Mutating a minibinder against a putative NADH dehydrogenase

The target was a putative NADH dehydrogenase from Actinomycetota.

Target sequence: MSEPTSEEAPERMTIVAWSGDLDKMWPTLILGSTGAAYGMRTTIFFTFWGLFPLVRDDVRITGKNTMTKALAGMNRPGISHMKLSKLQMAGAGPWMMKKLARDDKVTDPKELLDMCLELDVNLWPCEMTMEMLGLRQDQLIDGVGTPVGAATALSEMSKSQINLFI

Starting minibinder sequence: RIRYEDRVEALRIYESSPEEERRQAIIDFLRRKRRETGSERLIRALEFLIEMVEEVSDSTLEEMMRNVRRRVAAQ

Here is the predicted structure of the unmutated complex.
Amino acid sequence: MSEPTSEEAPERMTIVAWSGDLDKMWPTLILGSTGAAYGMRTTIFFTFWGLFPLVRDDVRITGKNTMTKALAGMNRPGISHMKLSKLQMAGAGPWMMKKLARDDKVTDPKELLDMCLELDVNLWPCEMTMEMLGLRQDQLIDGVGTPVGAATALSEMSKSQINLFI
Amino acid sequence: RIRYEDRVEALRIYESSPEEERRQAIIDFLRRKRRETGSERLIRALEFLIEMVEEVSDSTLEEMMRNVRRRVAAQ
């Protein structure tokens, strides 16, 4: 059985990243950087807790009411503060996972995020999530696109041959 | 970061090279860009690209360069 011709190869990939868990963000960034390296127009739409890797590590989210402040305090933004969905033991779990990745020559999440930026991956922050959490563009890392709504994200997905929700 | 002008130059080099020299021509181009930059982040990205170009088949490299052509044409 012959493989498809190169003209049938995918040219666009869109990934929706809505989890703030390290073990889910890792494959998101791997696929993002790899898609870009294949020359694809590659977009990652960061929404809900998935937005947090794009927030600078020194930012603290403050809300207008007690409930919003409590929820923000339970999940610190910034890629260096991401927690595992399991094995979160006061930080020991994420440190162990990053250590194992380095020892097995797997690129760590911060380096993968930087690589996505250098390879010209579109890093799109969700507009609604930013409004809900009171985040401004200047609190995001450099090179991130302006906030994007769901309609724009869906339009990009409709043009993409590869669509992933992680 | 990789810029539009970098893509244009890479495409020109690829298309102007004989088929048997295309892979090496792209590798040489990427190595030159790596030498020209002082950015550690860009150096790592270029190393990633070089390793991928070294490992993929000629067919896959052609696919990659077709995607580059599409991106150049879109601007």

All structures and binding outcomes described here were computed rather than measured.

Introduced into the starting sequence, L42K+N67M produced a large loss in predicted binding and was discarded. Binder N67, on helix 4, had hydrogen-bonded to the backbone of target Y38. Methionine lay against target A9, P10 and G39 but could not replace that bond, a plausible cost. Position 42, on binder helix 3, only grazed target E118 before and after, and its share of the loss was unclear.

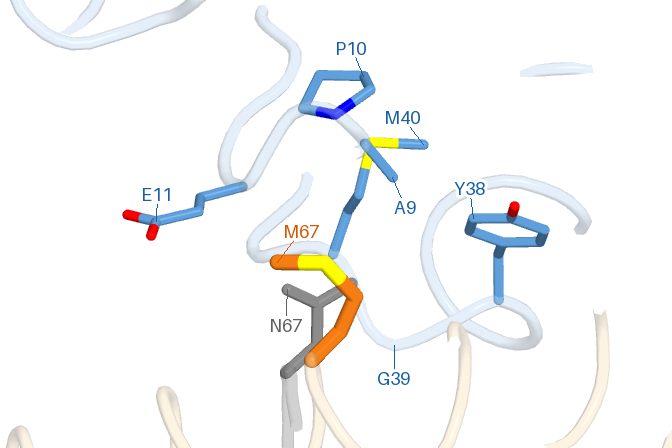
N67M near target A9, P10, E11 and Y38 to M40, with the old side chain gray, the new one orange and target residues blue. The close-ups each come from a single predicted structure, whose polar contacts are dashed; the discussion ignores those that don't recur across predictions.

Our calculations indicated that R1E+I2L disfavored complex formation, so the parent sequence, the best design so far, stayed unchanged. Both positions in the binder's opening loop kept their backbone hydrogen bonds to target E118. However, R1 had also packed against E118 and formed a salt bridge with target D120. Glutamate put a negative charge beside that aspartate, suggesting repulsion.

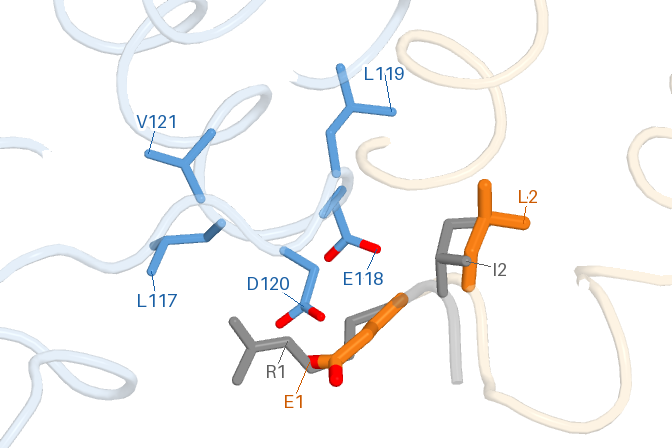
R1E+I2L beside target L117 to V121.

As far as predicted binding went, Y4W was neutral and was set aside. Neither aromatic residue at this helix 1 position made a lasting contact with the target. Elsewhere, binder L42 came to rest on target E118 and binder F48 on target S33, without a net benefit.

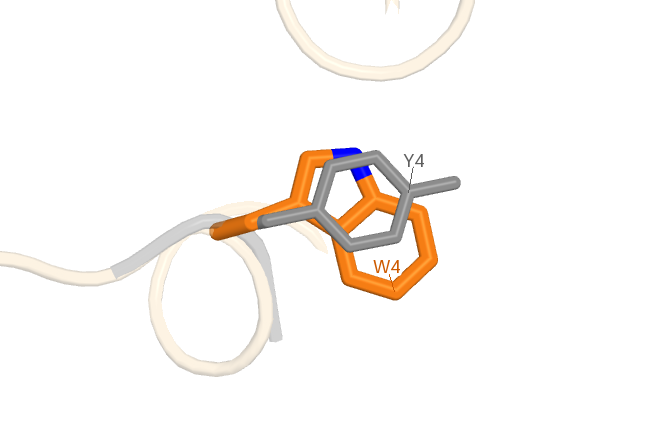
Y4W, with no target residue near enough to be drawn.

In the parent sequence, A45S+R70A produced a loss in predicted binding and was dropped. Serine kept position 45 of helix 3 against target L119, but brought a polar hydroxyl to a hydrophobic contact. On helix 4, alanine gave up the salt bridge from R70 to target E11 and lay against target E8, A9 and P10, while binder E63 lost touch with A9. Either mutation could have been responsible.

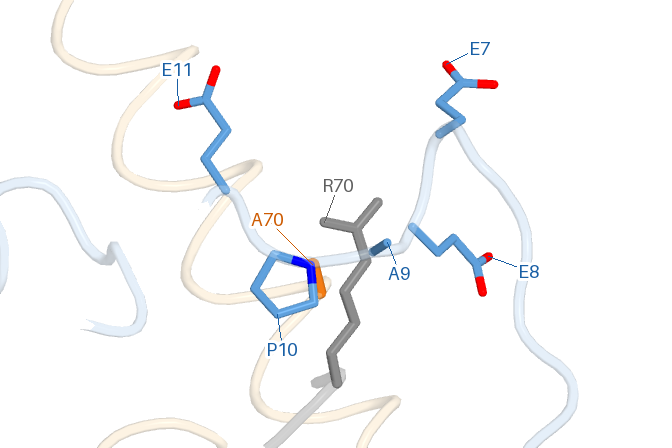
R70A beside target E7 to E11.

The calculations indicated that R7Y+L42F was neutral toward complex formation, and it was not kept. On helix 1, tyrosine surrendered the salt bridge from R7 to target D120, and binder R70 also lost its bridge to target E11. Phenylalanine at 42 packed against target E118, which leucine had only brushed. A gain may have offset these losses, or each change may have mattered little.

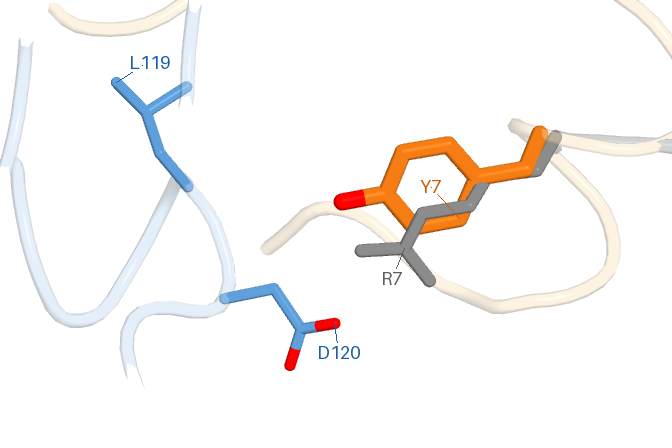
R7Y near target L119 and D120.

For predicted binding, R1H+N67D was strongly detrimental and was rejected. The variant could not be placed reliably on the target, so its contacts were unknown. In the parent sequence, R1 had paired with target D120 and N67 had bonded to the backbone of target Y38. Histidine is mostly uncharged and aspartate lacks the hydrogen-bond donor of asparagine, so both interactions may have suffered.

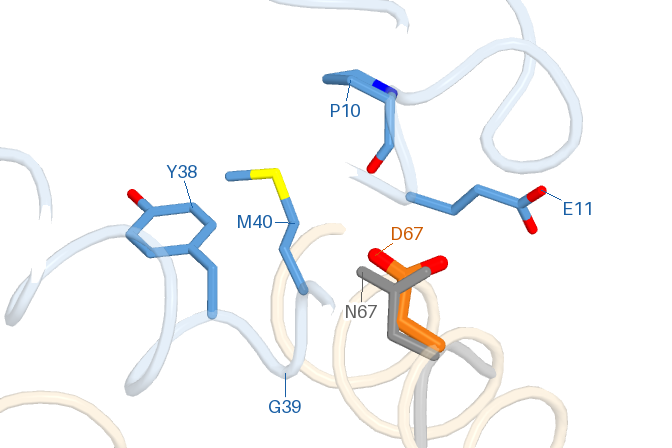
N67D, laid onto the earlier design's pose, near target P10, E11 and Y38 to M40.

Introduced into the parent sequence, R66M produced no net change in predicted binding and was left out. Neither side chain at this helix 4 position engaged the target consistently, which probably explained why removing a charge mattered so little.

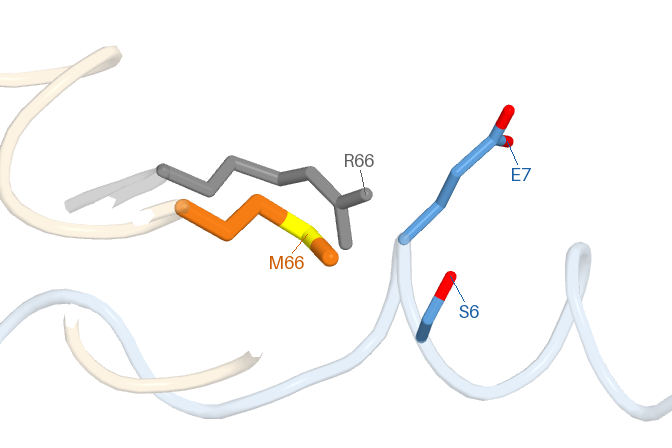
R66M near target S6 and E7.

Our calculations indicated that M52F favored complex formation, and this variant became the parent sequence. Position 52, on helix 3, rested against target A37 and Y38 both before and after. A rigid aromatic ring probably fitted that hydrophobic patch better than flexible methionine. Binder L42 and F48 also gained contacts with target E118 and S33, respectively, although the same contacts had brought no benefit with Y4W.

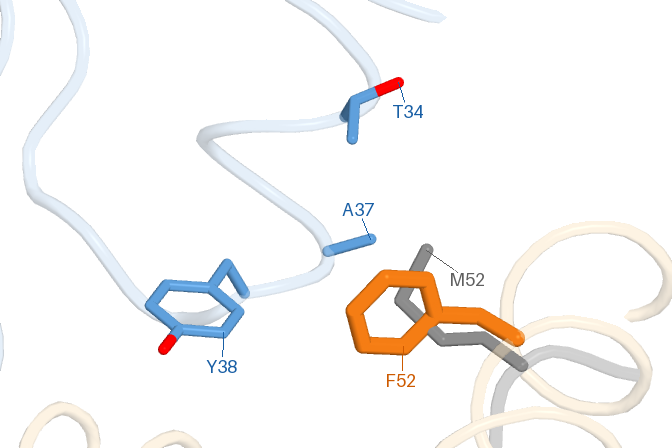
M52F beside target T34, A37 and Y38.

As far as modelled binding went, F48N+N67Y was strongly detrimental and was discarded. No dependable arrangement of the complex emerged. Binder F48, on helix 3, had covered target S33, T34, A37, M115 and L119, a surface that small, polar asparagine would probably fill poorly. Tyrosine at 67 also removed the amide that had bonded to the backbones of target P10 and Y38.

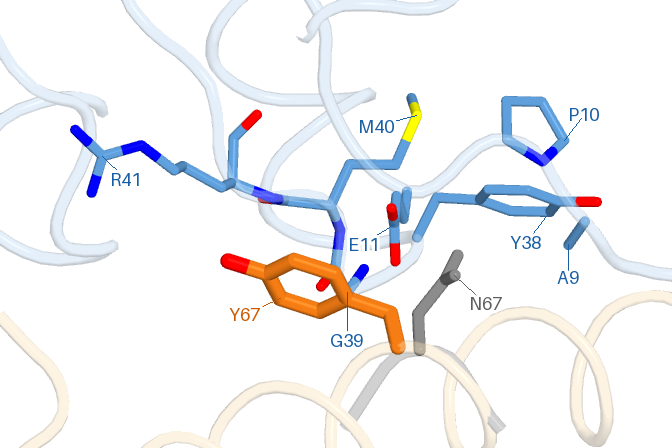
N67Y, laid onto the earlier design's pose, near target A9 to E11 and Y38 to R41.

In the next step, R41Y+L42Y produced a large loss in predicted binding and was not retained. Binder R41, on helix 3, had formed salt bridges with target D114 and E118, while neighboring L42 leaned on E118. Tyrosine could not supply the positive charge, a likely cost, but the variant's placement was too uncertain to show new contacts.

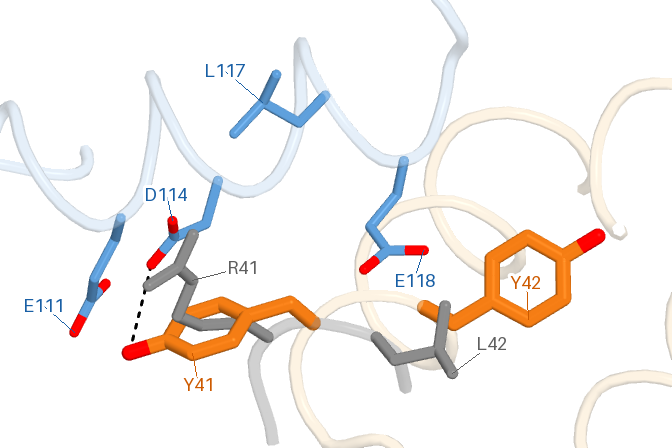
R41Y+L42Y near target E111, D114, L117 and E118.

The calculations indicated that R44Y+A45L strongly disfavored complex formation, and the parent sequence stood. Again there was no trustworthy bound structure. On helix 3, R44 had formed a salt bridge with target E111, and A45 had nestled against target E118 and L119. The lost charge, crowding by the larger leucine, or both could have accounted for the result.

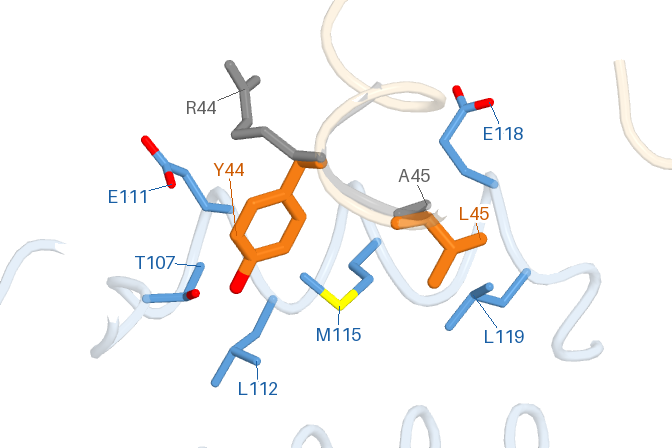
R44Y+A45L, laid onto the earlier design's pose, near target E111, M115, E118 and L119.

For predicted binding, Y4W+L42F was beneficial, and both mutations were carried forward. Binder W4 made no persistent target contact, F42 packed against target E118 as leucine had, and binder R1 lost its salt bridge to target D120. The broader ring may have covered E118 better, but the contacts did not clearly explain the gain. Both mutations had appeared in neutral steps before M52F, and neither was tested alone on this parent sequence.

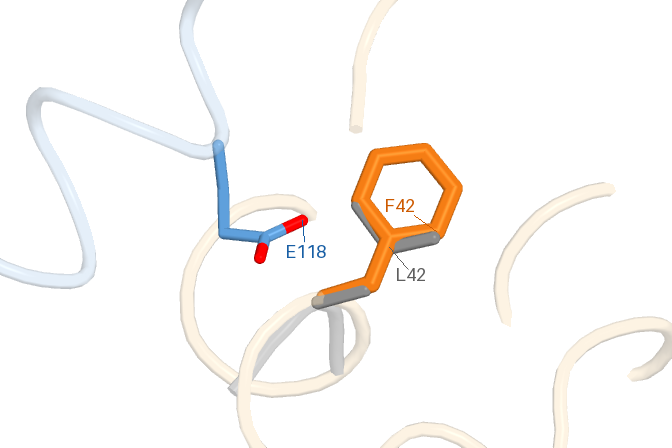
L42F beside target E118.

Added to the new parent sequence, A74E produced no net change in predicted binding and was not adopted. Alanine at this helix 4 position had no regular partner, whereas glutamate formed a salt bridge with target R12. Binder R1 also regained its bridge to target D120. Such pairs often barely repay the cost of pulling charges out of water, which may have applied here.

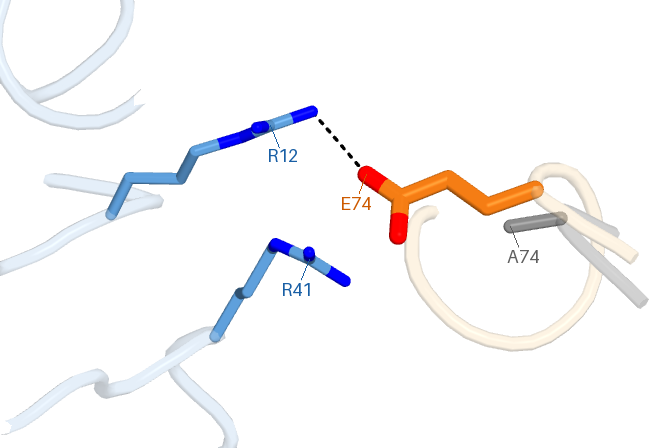
A74E near target R12 and R41.

Our calculations indicated that I2V+E63R favored complex formation, and the pair joined the parent sequence. Valine preserved isoleucine's backbone bond with target E118 and its contact with target L119. On helix 4, E63 had hydrogen-bonded to target Y38, whereas arginine lay against Y38 and formed a salt bridge with target E11. Binder N67 gained hydrogen bonds to E11, and binder R71 reached target P10. The charge reversal plausibly suited this acidic loop, although its effect was not separated from that of I2V.

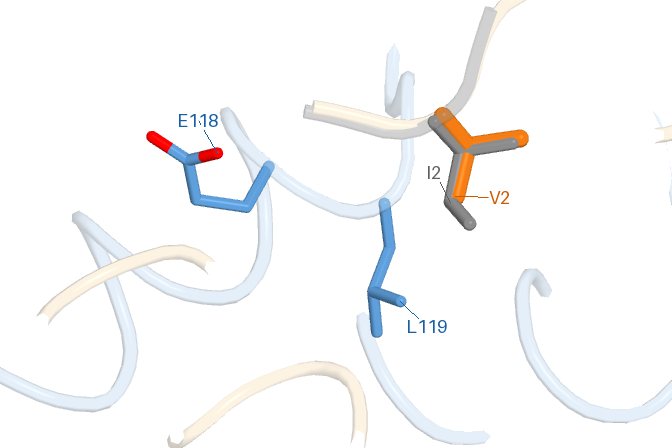
I2V beside target E118 and L119.

As far as computed binding went, R1P+F42T was detrimental and was dropped. Proline lost the backbone hydrogen bond and most of the contact that R1 had made with target E118. Threonine at 42 traded packing against E118 for a hydrogen bond to it, and binder R71 no longer leaned on target M40. The new bond apparently did not make up for the looser fit around E118.

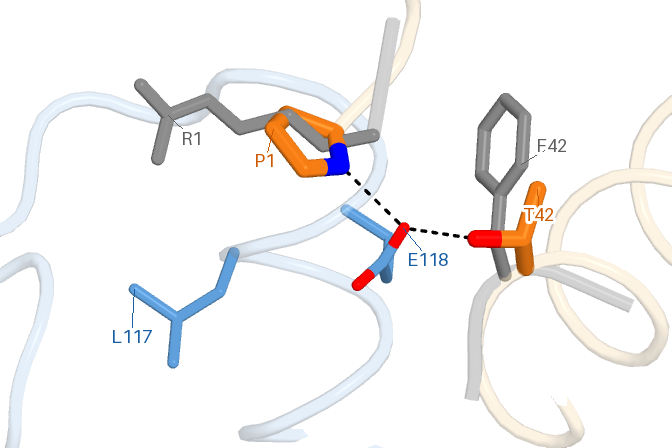
R1P+F42T near target L117 and E118.

Introduced into the parent sequence, F52M+R63I produced a loss in predicted binding and was rejected. Methionine still touched target A37 and Y38, but reversed an earlier favorable mutation. Isoleucine at 63 contacted target S6 and A9 in place of E11 and Y38, and binder N67 lost its hydrogen bonds to E11. Giving up the ring and the salt bridge probably both contributed.

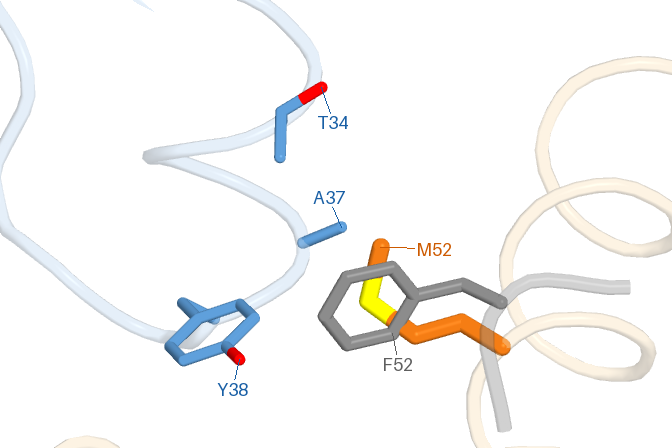
F52M beside target T34, A37 and Y38.

The calculations indicated that R41M strongly disfavored complex formation, and it was discarded. Methionine is long and flexible like arginine, but could not reproduce the salt bridges from binder R41 to target D114 and E118, and the variant had no reliable placement. Because this mutation stood alone, it tied the loss to position 41, most likely through the missing charge.

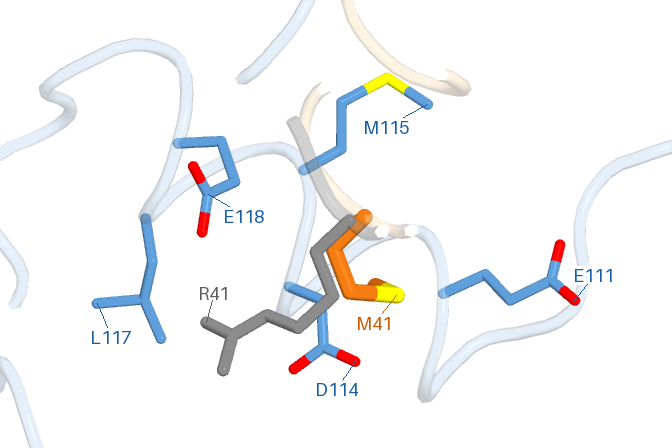
R41M, laid onto the earlier design's pose, near target E111, D114, M115, L117 and E118.

For predicted binding, V2A+F48G was strongly detrimental and was not kept. Binder F48 had packed against target S33, A37, M115 and L119, whereas glycine only skimmed M115 and may also have destabilized helix 3. Binder positions 1 and 2 lost their backbone bonds to target E118, and positions 2 and 45 let go of L119. Binder R3 formed a new salt bridge with E118, apparently too little to compensate.

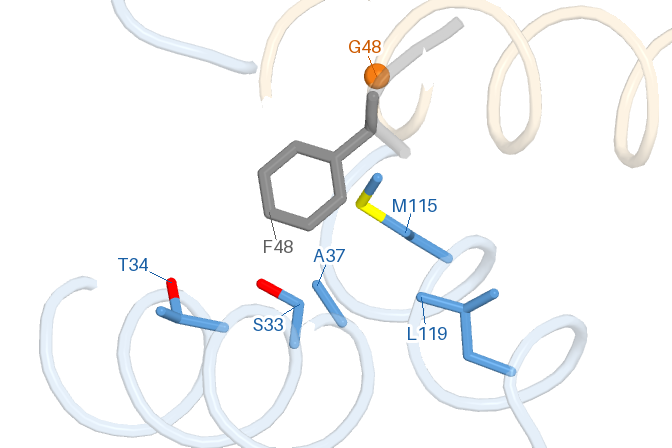
F48G beside target S33, T34, A37, M115 and L119.

The best design overall carried I2V+Y4W+L42F+M52F+E63R. Its interface was modelled with confidence, and its predicted binding was far better than that of the starting sequence.

Final sequence: RVRWEDRVEALRIYESSPEEERRQAIIDFLRRKRRETGSERFIRALEFLIEFVEEVSDSTLERMMRNVRRRVAAQ

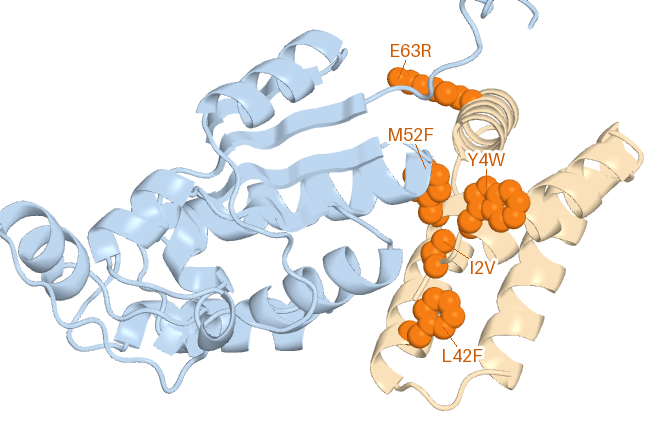
The whole final complex, with the target pale blue, the binder pale orange and side chains that differ from the start as orange spheres.

The predictions favored a binder that covered the target's hydrophobic patch of A37, Y38, M115 and L119. Helix 3 did so with phenylalanines at 48 and 52, supported by L49 and a small alanine at 45. Of these, only F52 had its benefit isolated by a single mutation.

Around that patch, the predictions favored positive side chains facing the target's acidic residues. The clearest case was binder R41 against target D114 and E118, accompanied by binder R44 at target E111, binder R63 at target E11, and binder R7 and R71 at target D120. The preferred designs also kept an amide at binder 67 for bonding to the target backbone, and enclosed target E118 with binder F42 and backbone bonds from positions 1 and 2.

The predictions argued against removing the charge of binder R41. With less certainty, because the mutations came in pairs, they also argued against an acid at binder position 1, a small or polar residue at 48, a larger or polar one at 45, and replacing N67. An extra salt bridge at the rim was not in itself enough to improve predicted binding.